# Designing a minibinder for the OCT domain of Obg

How does a small protein grip a surface that is part exposed backbone and part greasy side chains? This site on the OCT domain of the GTPase Obg from Mycoplasmopsis pulmonis poses that problem. A strand edge offers hydrogen bonds, while the helices beside it mix aromatic and aliphatic groups with polar ones. All structures and binding effects described here are computed, and none has been measured.

Target sequence: VFINFEADFNVVHLGEGQYLVEGPKIHHFYQRIPLNTHDNLMRFNLILKKMGVWDELIKQGIQIGDSVKIYDYEFVWGN

Starting binder, 73 residues: QLRALLRRLQRRARALARELRRERGGRARVFYMRFRDPNGDVYEGFFIELDGDFIYAEFYRRRRRRRREEEEQ

Folding the sequences together gives this model.
Amino acid sequence: VFINFEADFNVVHLGEGQYLVEGPKIHHFYQRIPLNTHDNLMRFNLILKKMGVWDELIKQGIQIGDSVKIYDYEFVWGN
Amino acid sequence: QLRALLRRLQRRARALARELRRERGGRARVFYMRFRDPNGDVYEGFFIELDGDFIYAEFYRRRRRRRREEEEQ
Repeated sequence: VFINFEADFNVVHLGEGQYLVEGPKIHHFYQRIPLNTHDNLMRFNLILKKMGVWDELIKQGIQIGDSVKIYDYEFVWGN
Repeated sequence: QLRALLRRLQRRARALARELRRERGGRARVFYMRFRDPNGDVYEGFFIELDGDFIYAEFYRRRRRRRREEEEQ
């Protein structure tokens, strides 16, 4: 398996069911979509999914109850 | 009080998710969330994801520490 040198984000499993998402493209959208309205929150979540963040979290084995932190946005994986 | 509000939000979100599953099929999932807006205010709540779509969110701003200063006097 080759390292993806073109990755726009990284998902890091910190252990204990906690995941950190970071990267230049994530930072770009986080700074431009203020999480202060329903629409902007849903838009940010959709962008995360379209970028592949949710798929990568699933690939790394995220389970119900695990947490995901993206700067000052945090959510707990639900069912 | 704050815990009670969050429990009510969670129950409302789970009830809506159940109704969505019944009416439309598919997998509706309820997520807890917390975030800070650019002004530093912290919000908590829940959102629903249905088959890749984000279709519902309800959250409340947590009270700032300034409101508690009046109670300390």

In the starting model, the binder's first strand pairs with the target's edge, with binder Y32, R34 and R36 making backbone hydrogen bonds to target V76, E74 and D72. Binder F31, M33, F35, F47, F54 and F59 cover the adjoining surface. Each candidate makes one replacement in the incumbent, the best binder so far.

## Candidate 1

What happens with F to I at position 59?

The replacement is predicted to weaken binding greatly. F59, on the binder's fourth strand, rests against target H38 and L41, and with isoleucine no reliable binding arrangement emerges. A shorter, branched side chain probably cannot cover those residues as a flat ring does. The starting design remains the incumbent.

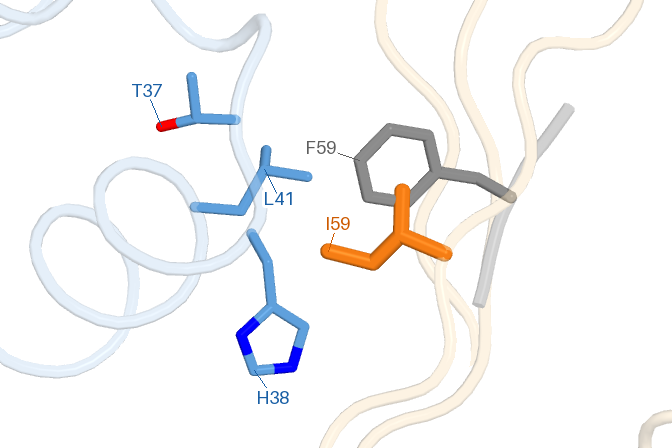
F to I at position 59, with the old side chain in gray, the new one in orange, and target T37, H38 and L41 in blue. Each close-up shows one of several predicted models, with close polar atoms joined by dashes; the text follows the consensus of the predictions, so the two can differ.

## Candidate 2

How does F to L at position 54 fare?

It is computed to be highly unfavorable. Binder F54, also on the fourth strand, sits among target M42, N45, L46, K49 and W54. The leucine variant cannot be placed on the target with confidence, which suggests that hydrophobic character alone does not satisfy this pocket.

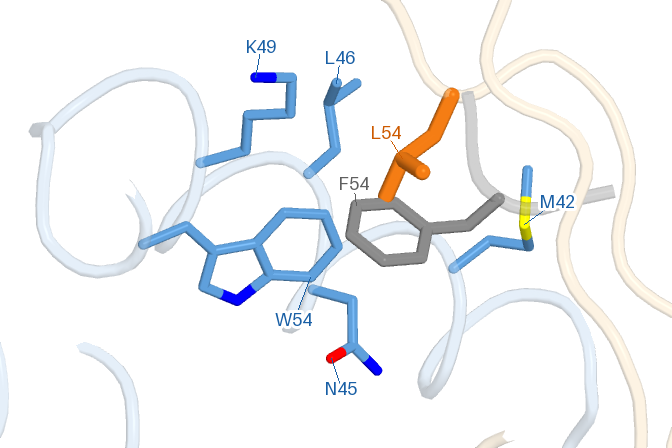
F to L at binder position 54, among target M42, N45, L46, K49 and W54.

## Candidate 3

What does V to T at position 30 do?

It is predicted to impair binding severely. V30, on the binder's first strand, only grazes target G78 and N79, yet threonine leaves the complex uncertain. Threonine is similar in shape but trades a methyl for a hydroxyl, so polarity may matter; the contacts do not explain the loss.

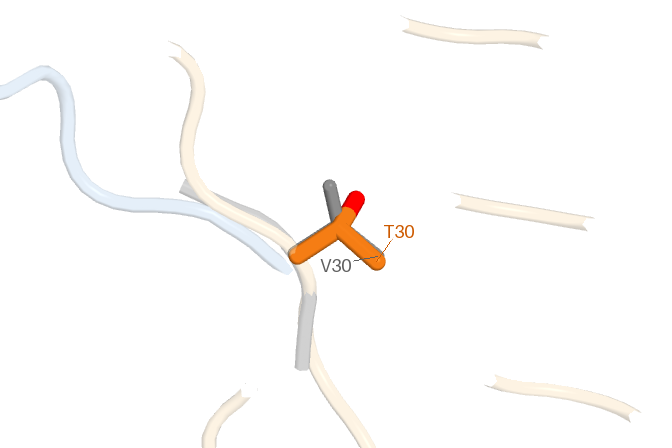
V to T at position 30, overlaid on the incumbent's pose, with no target residue near enough to draw.

## Candidate 4

And V to S at position 30?

Serine is predicted to destabilize the complex greatly. The valine's faint contact with target G78 and N79 gives way to a model with no dependable docking. Serine is smaller, more polar and less suited to strands, so the cost may lie in the binder's own fold.

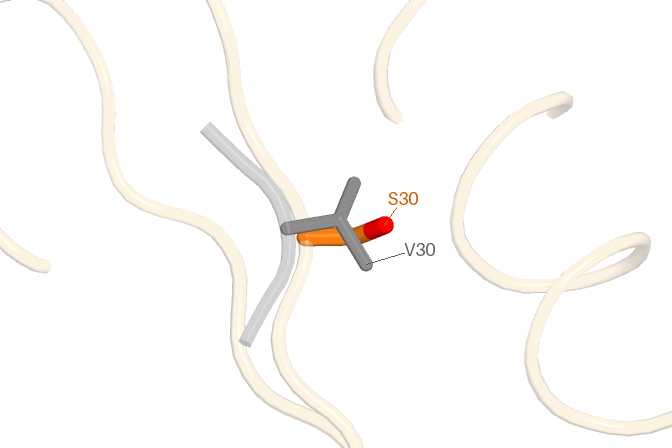
V to S at position 30, overlaid on the incumbent's pose, with no target residue within drawing range.

## Candidate 5

What follows from F to W at position 31?

This is computed to be strongly unfavorable. F31 projects from the binder's first strand against target W54, F75, W77 and G78, a largely aromatic patch. Tryptophan yields no convincing complex. Although it too is aromatic, its double ring probably fits the space poorly.

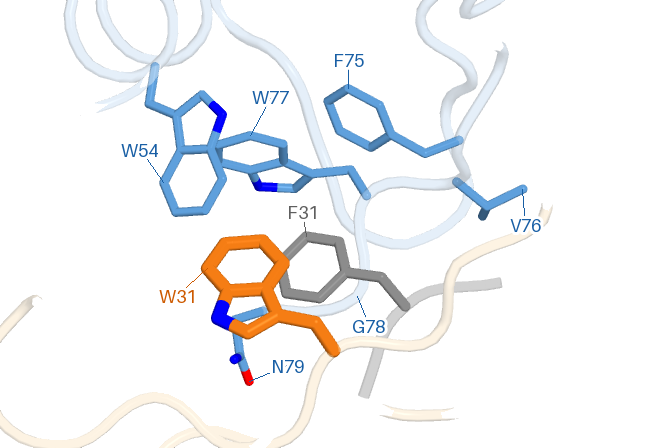
F to W at position 31, near target W54, F75, W77 and G78.

## Candidate 6

How does D to I at position 37 affect the complex?

It is predicted to destabilize the complex severely. D37, on the binder's first strand, just brushes target L35 and N36, and with isoleucine the binder has no well-defined placement. Such slight contacts do not account for the result, though aspartate may help the chain turn here.

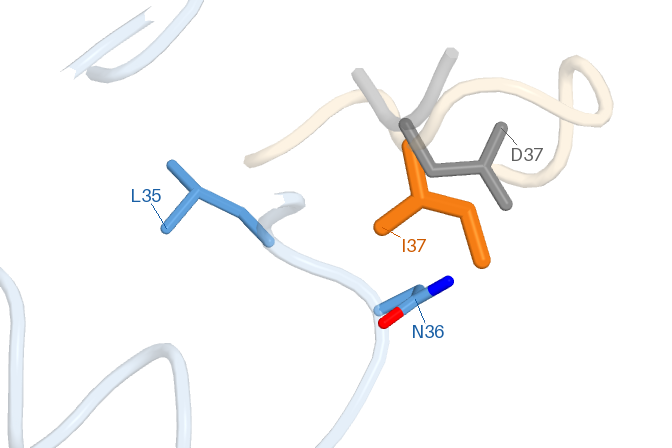
D to I at position 37, overlaid on the incumbent's pose beside target L35 and N36.

## Candidate 7

What about F to Q at position 54?

Glutamine is predicted to weaken binding sharply. The phenyl ring lies against target M42, N45, L46, K49 and W54, whereas the variant finds no trustworthy fit. An amide is costly to remove from water and is probably a poor partner for the nonpolar parts of these residues.

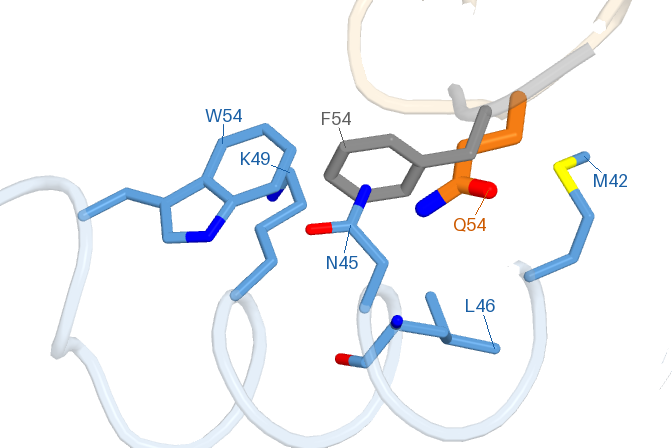
F to Q at binder position 54, with target M42, N45, L46, K49 and W54.

## Candidate 8

What comes of Y to R at position 32?

The replacement is predicted to strengthen binding, and this candidate becomes the incumbent. Like tyrosine, arginine at this first-strand position makes a backbone hydrogen bond with target V76 and lies against it. Backbone pairing needs no particular side chain, and arginine's long hydrocarbon stem can cover a valine while its charged tip stays in water.

Elsewhere, binder F35 gains contact with target Y30, binder Y43 with target N36, and binder F47 with target N45. Binder M33 loses target F75, and binder E49 loses target W54. The benefit may come from this resettling of the interface, since the local contacts are unchanged.

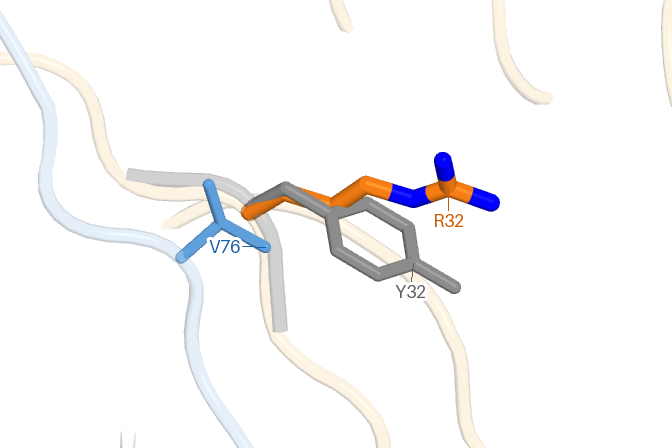
Y to R at position 32, next to target V76.

## Candidate 9

With R32 carried forward, what does F to N at position 31 do?

It is predicted to impair binding greatly. The ring that meets target W54, F75, W77 and G78 is gone, and the modelled complex becomes unreliable. Small, polar asparagine presumably leaves much of that aromatic patch uncovered.

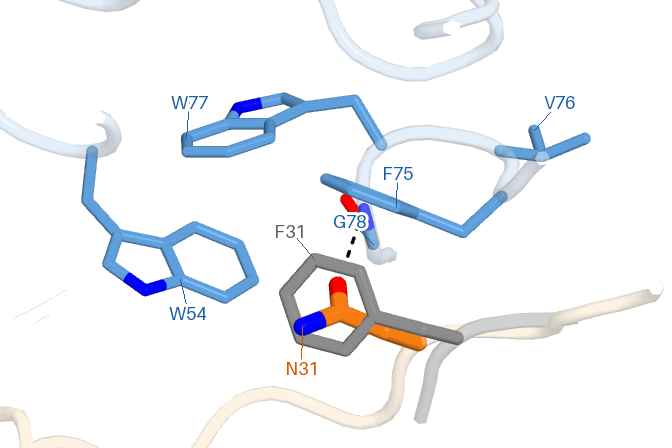
F to N at position 31, facing target W54, F75, V76, W77 and G78.

## Candidate 10

How does F to M at position 31 compare with the incumbent?

It is computed to be far less favorable, with no settled position on the target. Methionine is hydrophobic and flexible but offers no flat face to target W54, F75 and W77. Taken with tryptophan and asparagine, it suggests that both the size and the shape of phenylalanine matter.

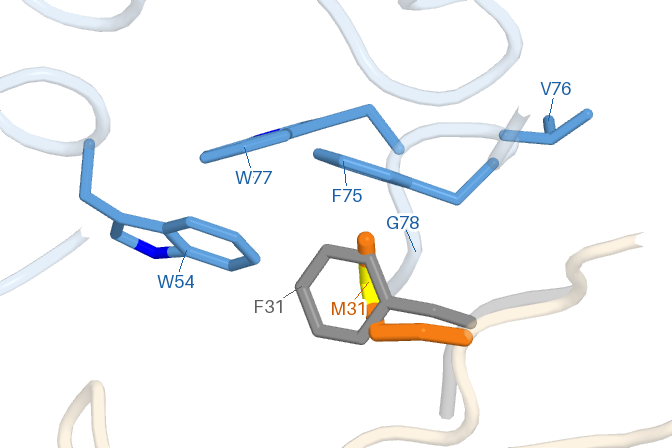
F to M at position 31, overlaid on the incumbent's pose near target W54, F75 and W77.

## Candidate 11

What is the effect of F to W at position 54?

Tryptophan is predicted to destabilize the complex greatly. Phenylalanine nestles between the target's helical residues, including M42, L46 and K49, but the variant has no credible bound arrangement. The pocket may lack room for a larger ring system.

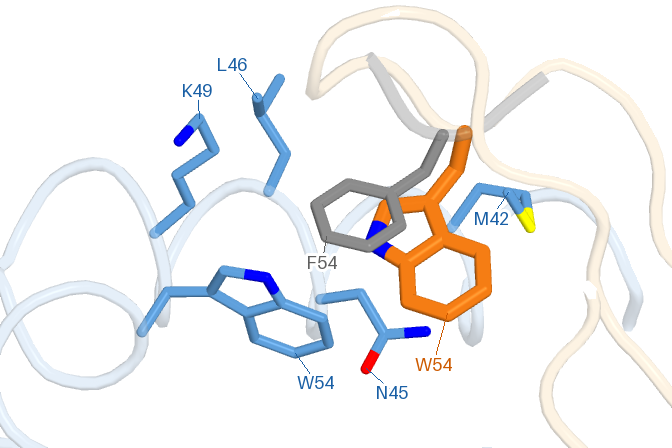
F to W at binder position 54, overlaid on the incumbent's pose among target M42, N45, L46, K49 and W54.

## Candidate 12

Where does R to Q at position 14 lead?

It is predicted to improve binding, so Q14 joins R32 in the incumbent. R14, on the binder's first helix, hydrogen-bonds to target N79 in the starting model, but once R32 is present, neither arginine nor glutamine here keeps a lasting target contact. The contacts therefore do not explain the gain. Removing a positive charge may ease repulsion within this arginine-rich helix.

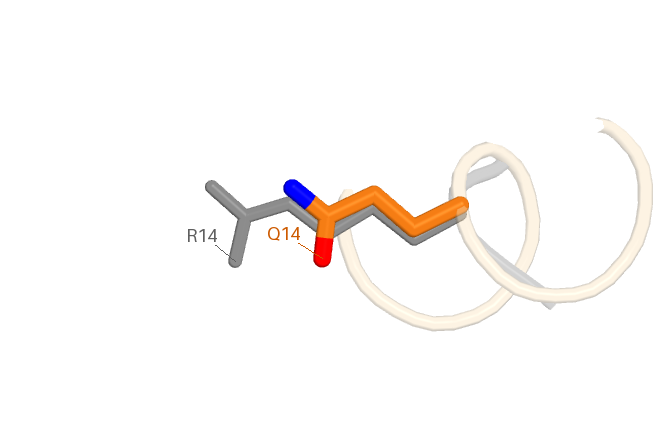
R to Q at position 14, with no target residue close enough to show.

## Candidate 13

What happens with F to Q at position 47?

This replacement is predicted to weaken binding severely. From the binder's third strand, F47 reaches target L41, N45, W54 and F75, bridging the helical and strand parts of the site. With glutamine the docking is uncertain, plausibly because a polar group now occupies the middle of a mostly nonpolar interface.

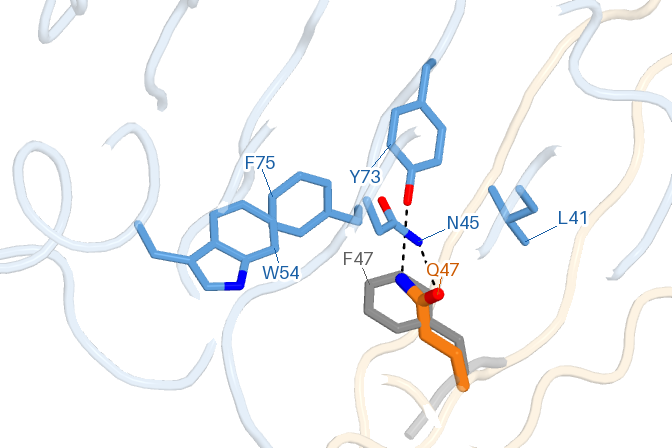
F to Q at position 47, with target L41, N45, W54, Y73 and F75.

## Candidate 14

How does F to L at position 54 fare alongside R32 and Q14?

It is again computed to be highly unfavorable. Without the ring against target M42, N45, L46, K49 and W54, no dependable complex appears. The two retained replacements do not seem to compensate for leucine's smaller, nonplanar surface.

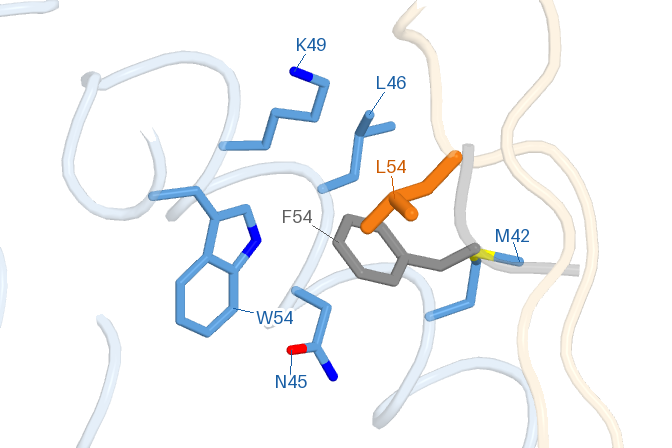
F to L at binder position 54, beside target M42, N45, L46, K49 and W54.

## Candidate 15

What does E to F at position 49 bring?

It is predicted to impair binding greatly. E49, on the binder's third strand, touches target W54 in the starting design but has no consistent partner in the incumbent. Phenylalanine leaves the binder's placement unresolved. Lost contacts cannot explain this; the ring might crowd its neighbors, or the negative charge might support the binder's fold.

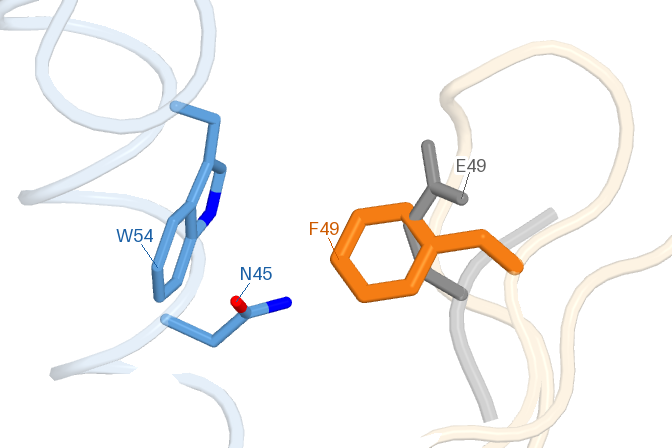
E to F at position 49, near target N45 and W54.

## Candidate 16

What about Y to E at position 56?

Glutamate is predicted to weaken binding, and the incumbent stays. Both side chains at this fourth-strand position only skim target M42, but the variant loses the incumbent's hydrogen bond from binder R21 to the backbone of target N79. Glutamate favors strands less than tyrosine does, so the effect may be indirect.

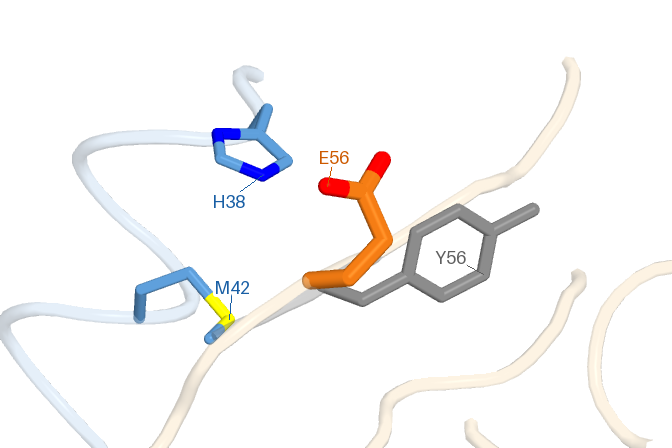
Y to E at position 56, near target H38 and M42.

## Candidate 17

What does F to N at position 31 do now that Q14 is present?

It is once more predicted to destabilize the complex greatly. No clear binding geometry replaces the ring's contacts with target W54, F75, W77 and G78, supporting the inference that this patch needs a matching nonpolar face.

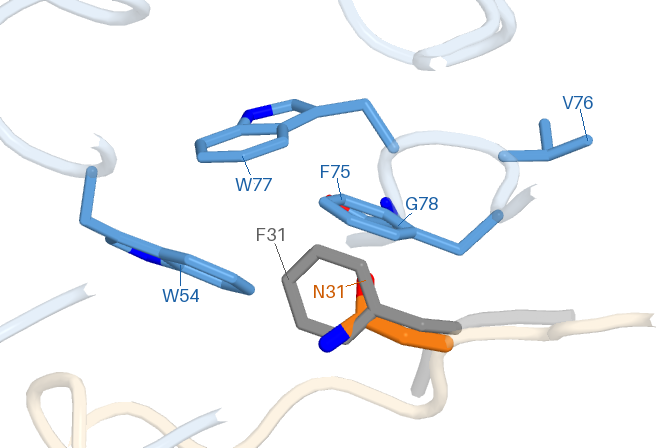
F to N at position 31, overlaid on the incumbent's pose by target W54, F75, W77 and G78.

## Candidate 18

How does F to N at position 54 turn out?

It is computed to be strongly unfavorable. Asparagine still touches target M42 and N45 and adds a hydrogen bond to N45, but no longer reaches target L46, K49 or W54. Binder F47 also loses target N45, and binder R21 loses its bond to the backbone of target N79. The new hydrogen bond apparently cannot repay the lost nonpolar packing.

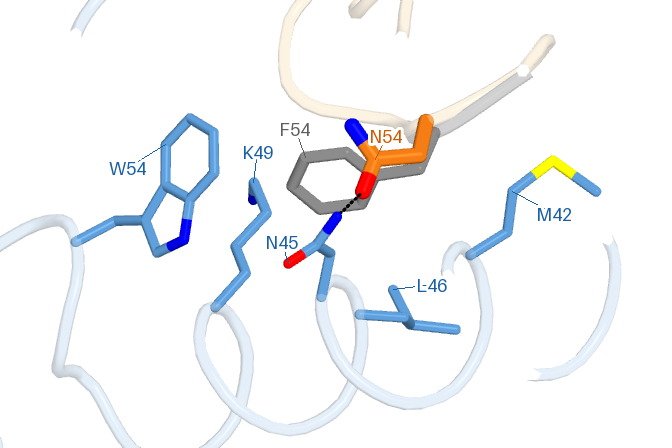
F to N at binder position 54, among target M42, N45, L46, K49 and W54.

## Candidate 19

What results from V to K at position 30?

Lysine is predicted to impair binding severely. Valine's marginal contact with target G78 and N79 does not explain why the variant lacks a reliable fit. Threonine, serine and lysine are all more polar than valine, suggesting that the binder needs a nonpolar residue here to support its first strand.

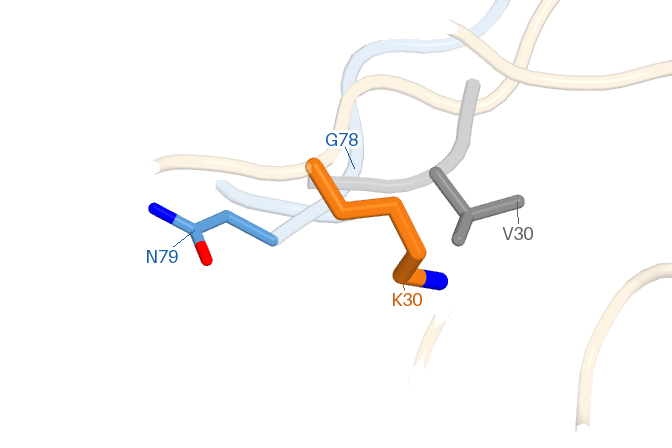
V to K at position 30, beside target G78 and N79.

## The resulting design

Which design is best overall?

Candidate 12, which carries Y to R at position 32 and R to Q at position 14, is predicted to bind far better than the start, and its interface is modelled with confidence.

Final sequence: QLRALLRRLQRRAQALARELRRERGGRARVFRMRFRDPNGDVYEGFFIELDGDFIYAEFYRRRRRRRREEEEQ

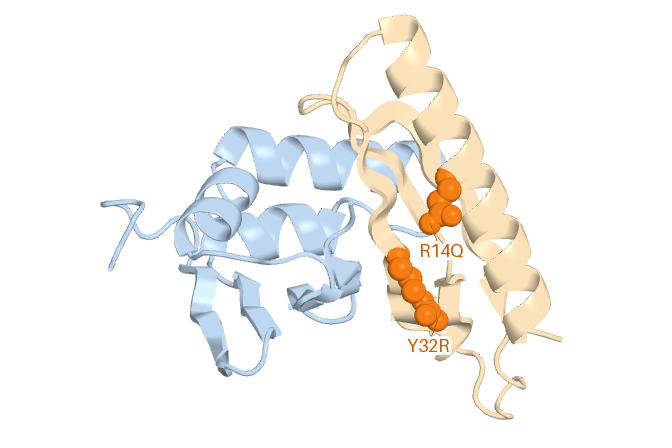
The whole final complex, with the target in pale blue, the binder in pale orange, and the changed side chains Q14 and R32 as orange spheres.

## What does this target want from a binder?

The predictions favor a paired strand flanked by closely fitted phenyl rings. Binder positions 32, 34 and 36 bond through their backbones to target V76, E74 and D72. Binder F31 covers target W54, F75 and W77, while binder F47 spans target L41, N45, W54 and F75. Binder F54 fills the pocket around target M42 and L46, and binder F59 meets target H38 and L41. Phenylalanine is strongly preferred to every alternative tried at these four positions. Binder M33 and F35 add nonpolar contact around target Y73, though neither is varied here.

Outside that core, the predictions favor arginine over tyrosine at binder position 32 and glutamine over arginine at 14. They argue against making the core rings larger, aliphatic or polar, and against polar residues at binder position 30. They also favor keeping binder D37, E49 and Y56 over the replacements tried: a residue with little target contact is not necessarily free to change.